Fitting a minibinder to a Pedobacter UPF0225 protein

The most distinctive residue of this site is a phenylalanine, which sits on a strand of the target with side chains from two binder helices gathered around it. The target is the UPF0225 protein D7004_06760 from Pedobacter, and its partner is a 90-residue helical minibinder. All the structures and binding effects here are computed, and none has been measured.

The target sequence is: MNISNCPCGSGLQYENCCQPYHLKVADAPTAEALMRSRYSAFVVADGDYLYETTHPNKRKGNSKDAYLQSAKNTKWLKLEIISAGYDIVEFKAFYLNKKFQTDVLHEKSNFKLIDEKWYYVDGQFY

The starting binder is: SLEELKEEFKERFKEAIEVIKEAGNENFEGELGEAYSVADYFLENFAKKLGIDADEEVDESELDEEELEKYRLFRELKREFEELIEEARQ

The two are predicted to dock like this:
């Protein structure tokens, strides 16, 4: 898929923002960068990236294909970062629900740095 | 009715485009490409509800009246989405 602007809403081109992380050329350097790159992975349906960046203990037996199907089942519209700390990111992600109505996922997500790589752990939903 | 379904999809798409448009000036050009992706998403689902294949090349001379109406409604919604995206650029 050719994407000009990064889906995460950073204002950068995809190839200069999240694509290097999806191609595994670099690791996301912060929890915020990981959150943005995971959102972009949902948009481009990169199930491998979503699986690999989820903390292993939190994958709950889901396969890479399960993450791929999850990404395909939701149409995301935009990402709004509310705040970003060292290992916590609060955001609103707008999407189309099953009735094709605009809805919002409001989450405060926890991240963990393990062996110099950031992982998504879990989140509090509003 | 099928016409009512088309109008519902049109209204839902209008709502979605307003959210995309609110993403900001730097993101609007990229979000406009996203608007076409969202439009395709709506159109694929509209086609499913009509029972037609959105990607299928169709010879209209081979369609009965019911099928012809479904394809006509699909193309009409597609055109309306393209117009809404172009209006959002302003």

That phenylalanine is F100. Binder F9 and R12 meet it from the first helix, and Y41, F42 and N45 from the second. Nearby, target L77 lies against binder A16, V19, I20 and V38, while a binder loop reaches target K78 and N5. Each candidate is built on the best design so far, the incumbent, and judged against it.

We begin with V38K and Y41F in the second helix, and predicted binding is far weaker. V38 normally rests on target L77, and Y41 on target K75, L96 and F100, but this candidate has no reliable bound position. A charge beside the leucine is a plausible cause, though we cannot separate it from the loss of the tyrosine hydroxyl.

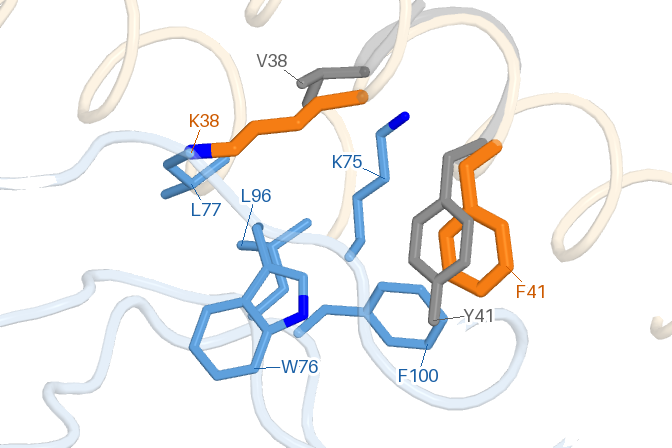
V38K and Y41F are laid onto the earlier pose near target K75, L77, L96 and F100, with old side chains gray, new ones orange and target residues blue. Each close-up shows one of several predicted models, with close polar atoms joined by dashes; the text goes by what most predictions agree on, which may be fewer bonds.

V19L, in the first helix, scores above the incumbent. Like valine, leucine touches target L77, K78, F94 and T102, so its longer reach may simply fill that patch better. Elsewhere, binder R12 and N25 gain hydrogen bonds to the target backbone at K99 and G9 respectively, and E22 settles against target K78, while F9 leaves target F100. We carry L19 forward.

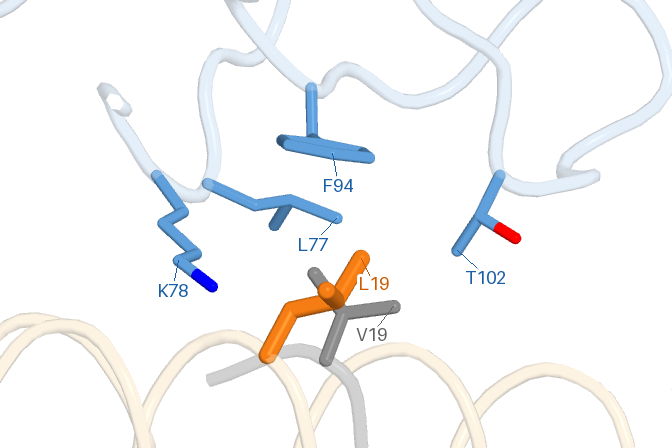
V19L is shown among target L77, K78, F94 and T102.

E22W with E29Q is predicted to destabilize the complex greatly. Loop residue E22 forms a salt bridge with target K78, whereas E29 in the second helix only grazes target I3. Tryptophan removes the charge and adds bulk that may not fit, but without a dependable pose that remains a guess.

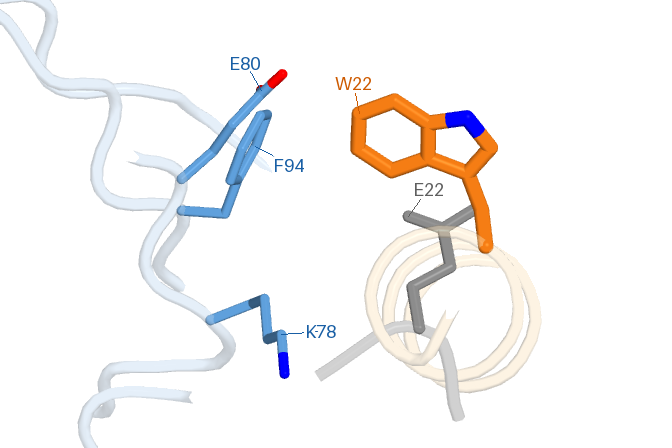
E22W appears beside target K78, E80 and F94.

With R12W and F42W, predicted binding is much weaker. In the incumbent, R12 bonds to the backbone of target K99 and lies along F100 and Q101, while binder F42 covers target L96 and F100. The candidate cannot be placed with confidence, perhaps because two large rings crowd the same phenylalanine.

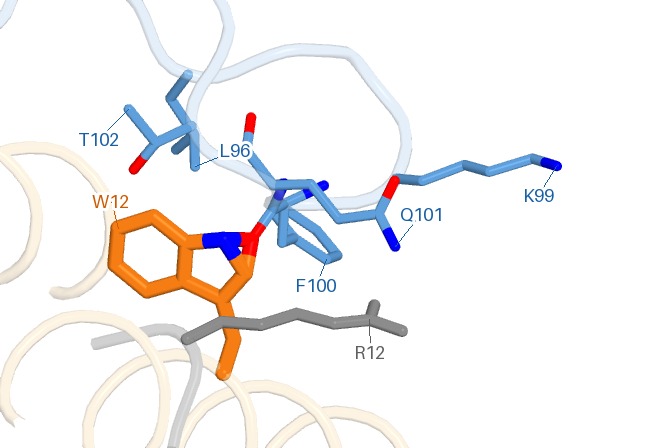
R12W is shown with target L96 and K99 through T102.

R12P together with L32Q scores far below the incumbent, again with no trustworthy pose. Proline cannot supply arginine's hydrogen bond and tends to break helices. L32, in the second helix, has no lasting target contact, though a polar replacement could disturb the binder's own packing.

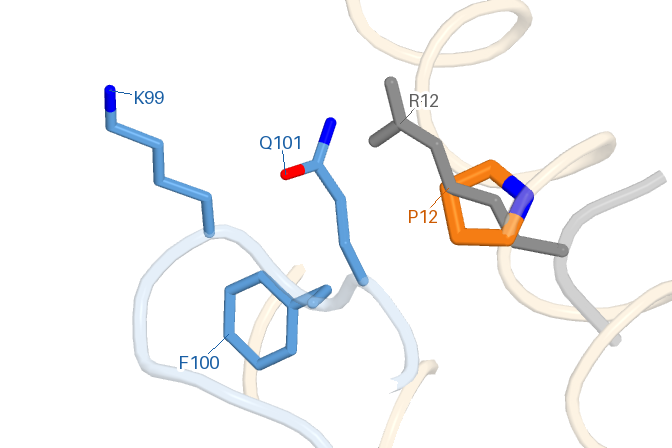
R12P faces target K99, F100 and Q101.

Now take F28A in the loop and E31I in the second helix: predicted binding is far weaker. E31 lies against target N5 and hydrogen-bonds to it, and isoleucine does neither. Binder N27 and G30 also lose backbone bonds to N5, and N25 its bond to target G9. Position 28 has no steady target contact before or after, but its ring may support the loop from within.

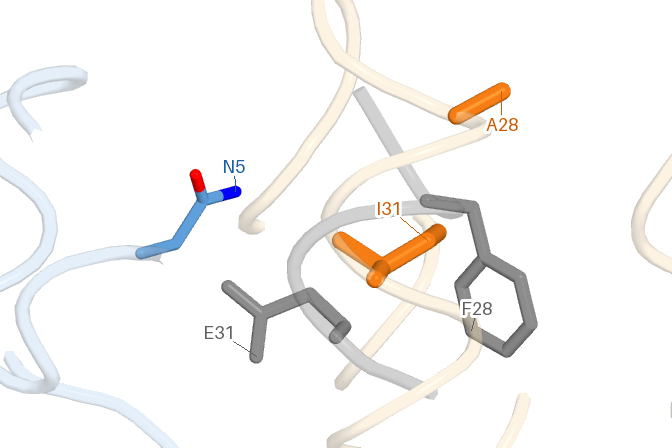
E31I and F28A are shown with target N5.

R12V with G24Q scores below the incumbent. Valine still touches target Q101 but gives up F100 and the bond to K99. In the loop, Q24 meets target N5 and bonds to the backbone of C6, where glycine only brushes N5. Binder E15 gains a bond to target T102, and N25 loses its bond to target G9. The gains apparently do not cover the losses.

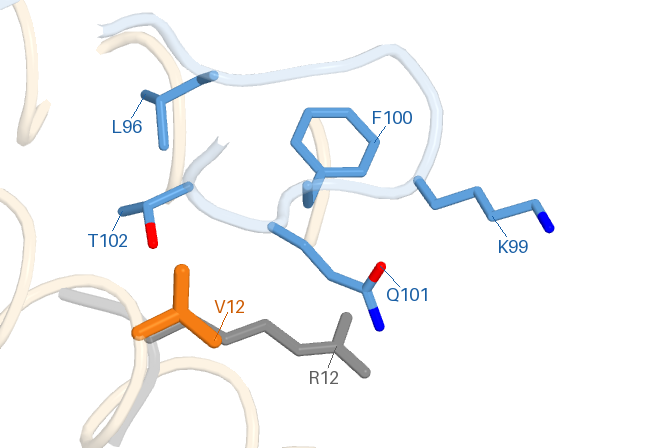
R12V sits near target L96 and K99 through T102.

E29W and V38Y, both in the second helix, are predicted to destabilize the complex severely, and no convincing pose emerges. Since E29 hardly reaches target I3, suspicion falls on position 38, where tyrosine may be too large for valine's place against target L77. Neither replacement is tested alone, however.

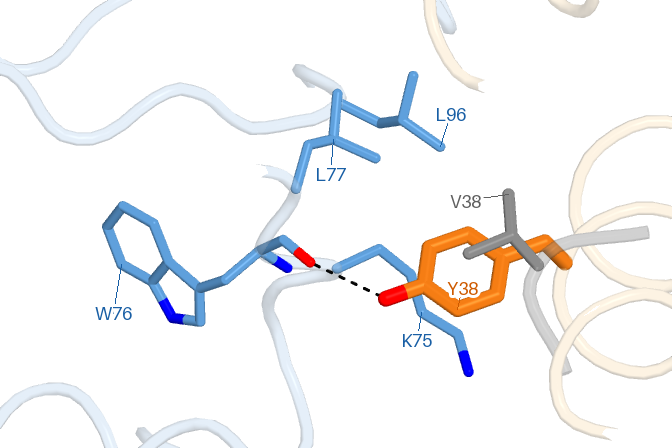
V38Y is shown with target K75, W76, L77 and L96.

The single replacement L19I scores far below the incumbent. Isoleucine touches the same target residues, L77, K78, F94 and T102, so its own contacts do not explain the drop. Farther off, binder E22 stops resting on K78, and N25 and G30 lose their bonds to target G9 and N5. Branching closer to the backbone might shift the helix and the loop beyond it.

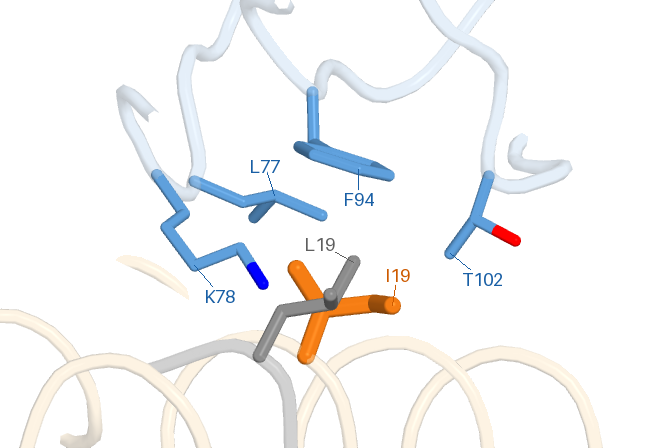
L19I lies among target L77, K78, F94 and T102.

Pairing E22D with V38Y makes predicted binding far weaker and leaves the pose uncertain. Aspartate keeps the charge but has less reach toward target K78. Tyrosine again displaces the valine on target L77, and its presence in two poor candidates adds to our suspicion without proving it.

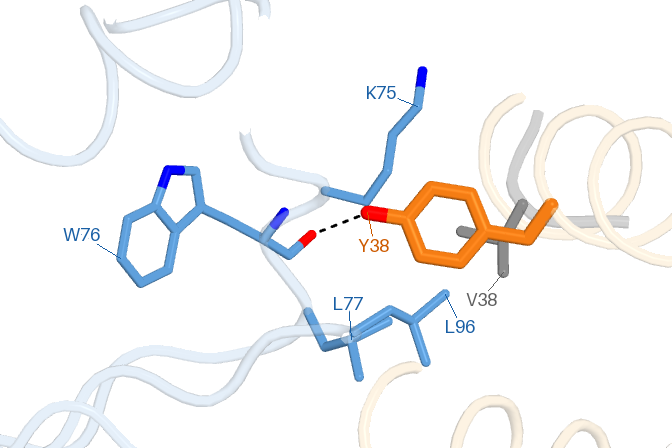
V38Y appears beside target K75, W76, L77 and L96.

E31I with L32I is predicted to destabilize the complex. Position 31 again loses its hold on target N5, and the backbone bond from binder N27 to N5 goes too. Neither residue at 32 steadily touches the target. Both candidates carrying E31I thus suggest that the target's asparagine prefers a polar partner here.

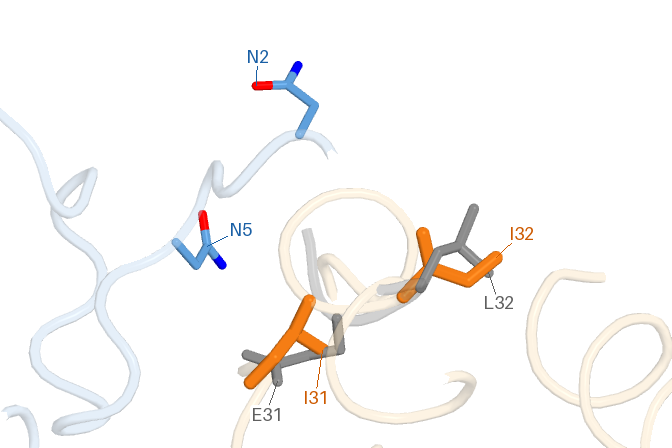
E31I and L32I are shown near target N2 and N5.

G30H, early in the second helix, scores far below the incumbent. Glycine makes a backbone-to-backbone hydrogen bond with target N5, while histidine merely leans on that residue. Binder N27 loses its bonds to N5 and N25 its bond to target G9, although F9 regains target F100. A side chain here probably keeps the two backbones apart.

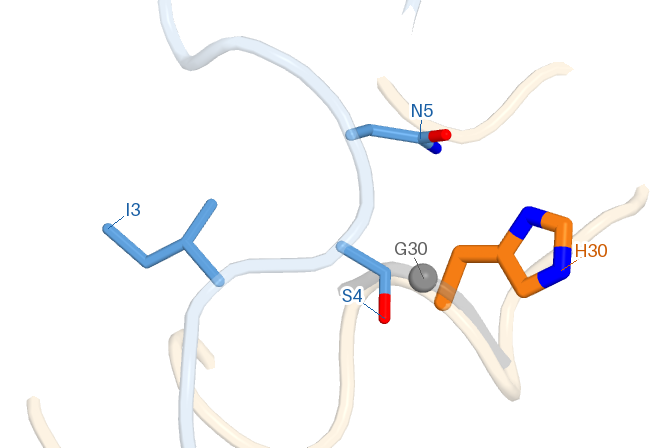
G30H sits beside target I3, S4 and N5.

With R12N and N27S, predicted binding is stronger. N12 still lies against target F100 and Q101, and bonds to the backbone of F100 in place of K99. S27 lets go of target N5. Binder F9 and E15 pick up target F100 and T102 respectively, while L19 and I20 slip off target L77 and E22 stops resting on K78. A short polar side chain may suit this strand, but the credit belongs to the pair, and both join the incumbent.

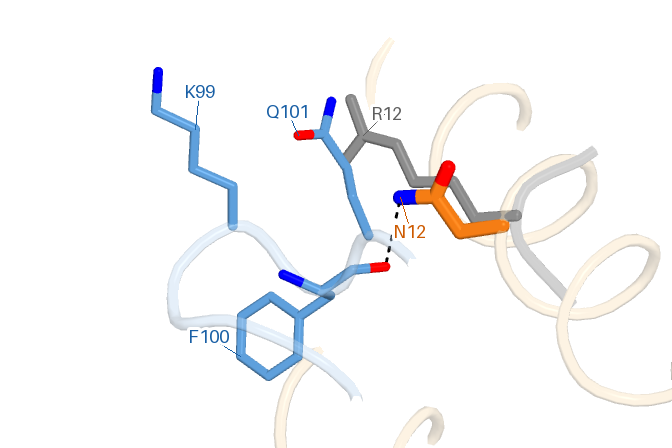
R12N is shown with target K99, F100 and Q101.

E22G with K48R is predicted to stabilize the complex. Glycine gives up the salt bridge and scarcely reaches target K78, yet binder L19 now bonds to that lysine through its backbone and returns to target L77, leaving T102. Position 48, in the second helix, has no persistent target contact either way. A more flexible loop may let L19 reseat, though the two replacements are not separated. We keep both.

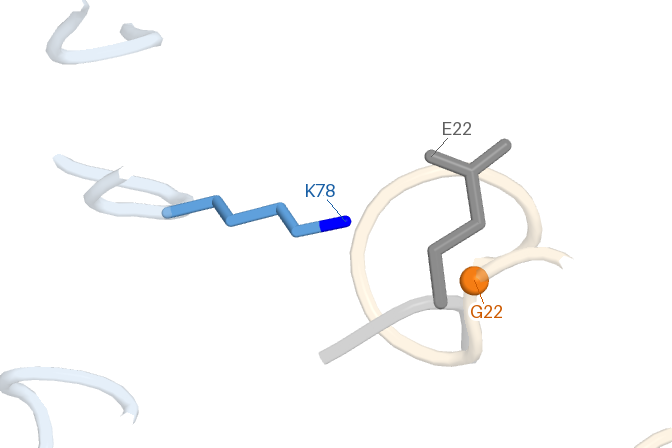
E22G appears next to target K78.

N25E in the loop and D40E in the second helix make predicted binding far weaker, with no reliable pose. Neither original residue steadily touches the target in this incumbent, so the contacts offer no explanation.

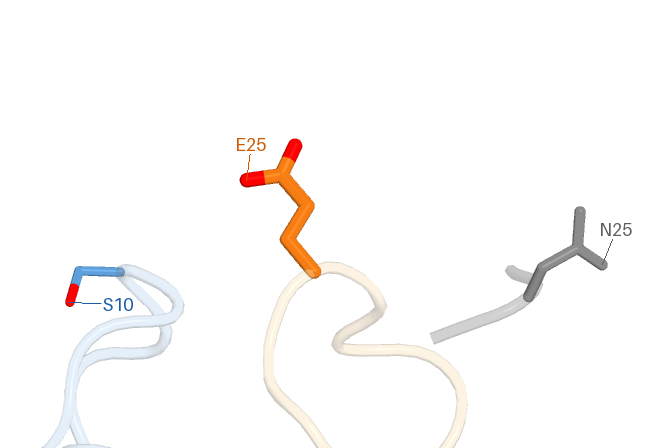
N25E is laid onto the earlier pose near target S10.

K6A with K78R, in the binder's own first and third helices, scores far below the incumbent. Neither lysine has a regular target contact, yet the bound position becomes uncertain. An effect on the binder's fold is possible, but the interface does not tell us.

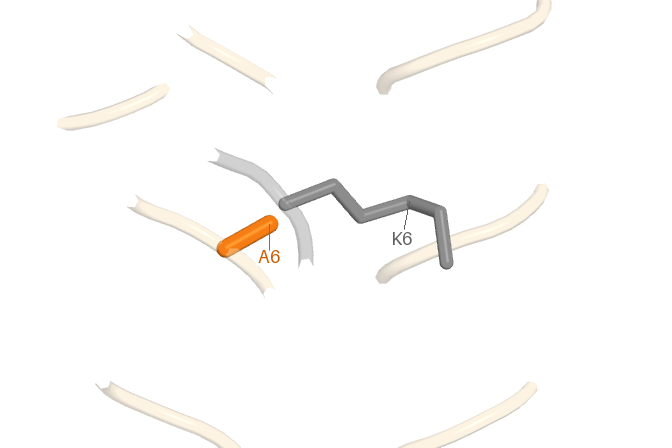
K6A is laid onto the earlier pose, with no target residue close enough to draw.

The best design overall therefore carries R12N, V19L, E22G, N27S and K48R, and its predicted binding is far stronger than that of the start.

Its sequence is: SLEELKEEFKENFKEAIELIKGAGNESFEGELGEAYSVADYFLENFARKLGIDADEEVDESELDEEELEKYRLFRELKREFEELIEEARQ

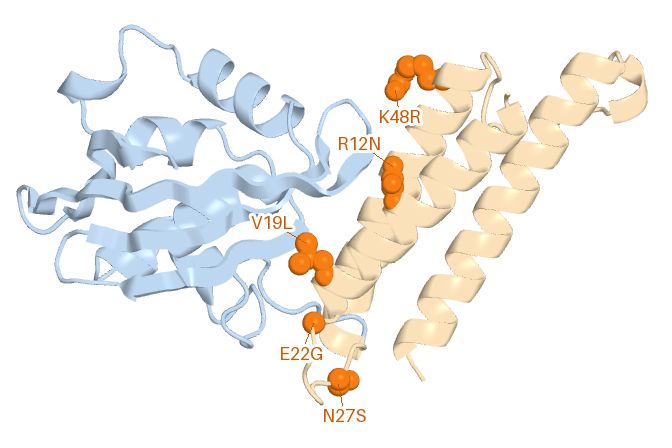
The final complex shows the target in pale blue and the binder in pale orange, with side chains that differ from the start as orange spheres.

So what does this target want? The predictions favor surrounding its F100 with binder F9, Y41 and F42, joined by N45, K49 and an asparagine at 12 that bonds to the target backbone. Against target L77 they favor modest nonpolar side chains: A16, V38 and especially leucine at 19, which scores above both valine and isoleucine in single replacements. Near target N5 they favor glycine at 30 and a hydrogen-bonding residue such as glutamate at 31. Binder S37 retains a bond to target K75, while the salt bridge to target K78 appears dispensable.

The predictions argue against histidine at binder position 30 and, less certainly because the replacements come in pairs, against charge or bulk at 38, isoleucine at 31, and tryptophan, proline or valine at 12. They also caution us against treating a position as free to change just because it does not touch the target.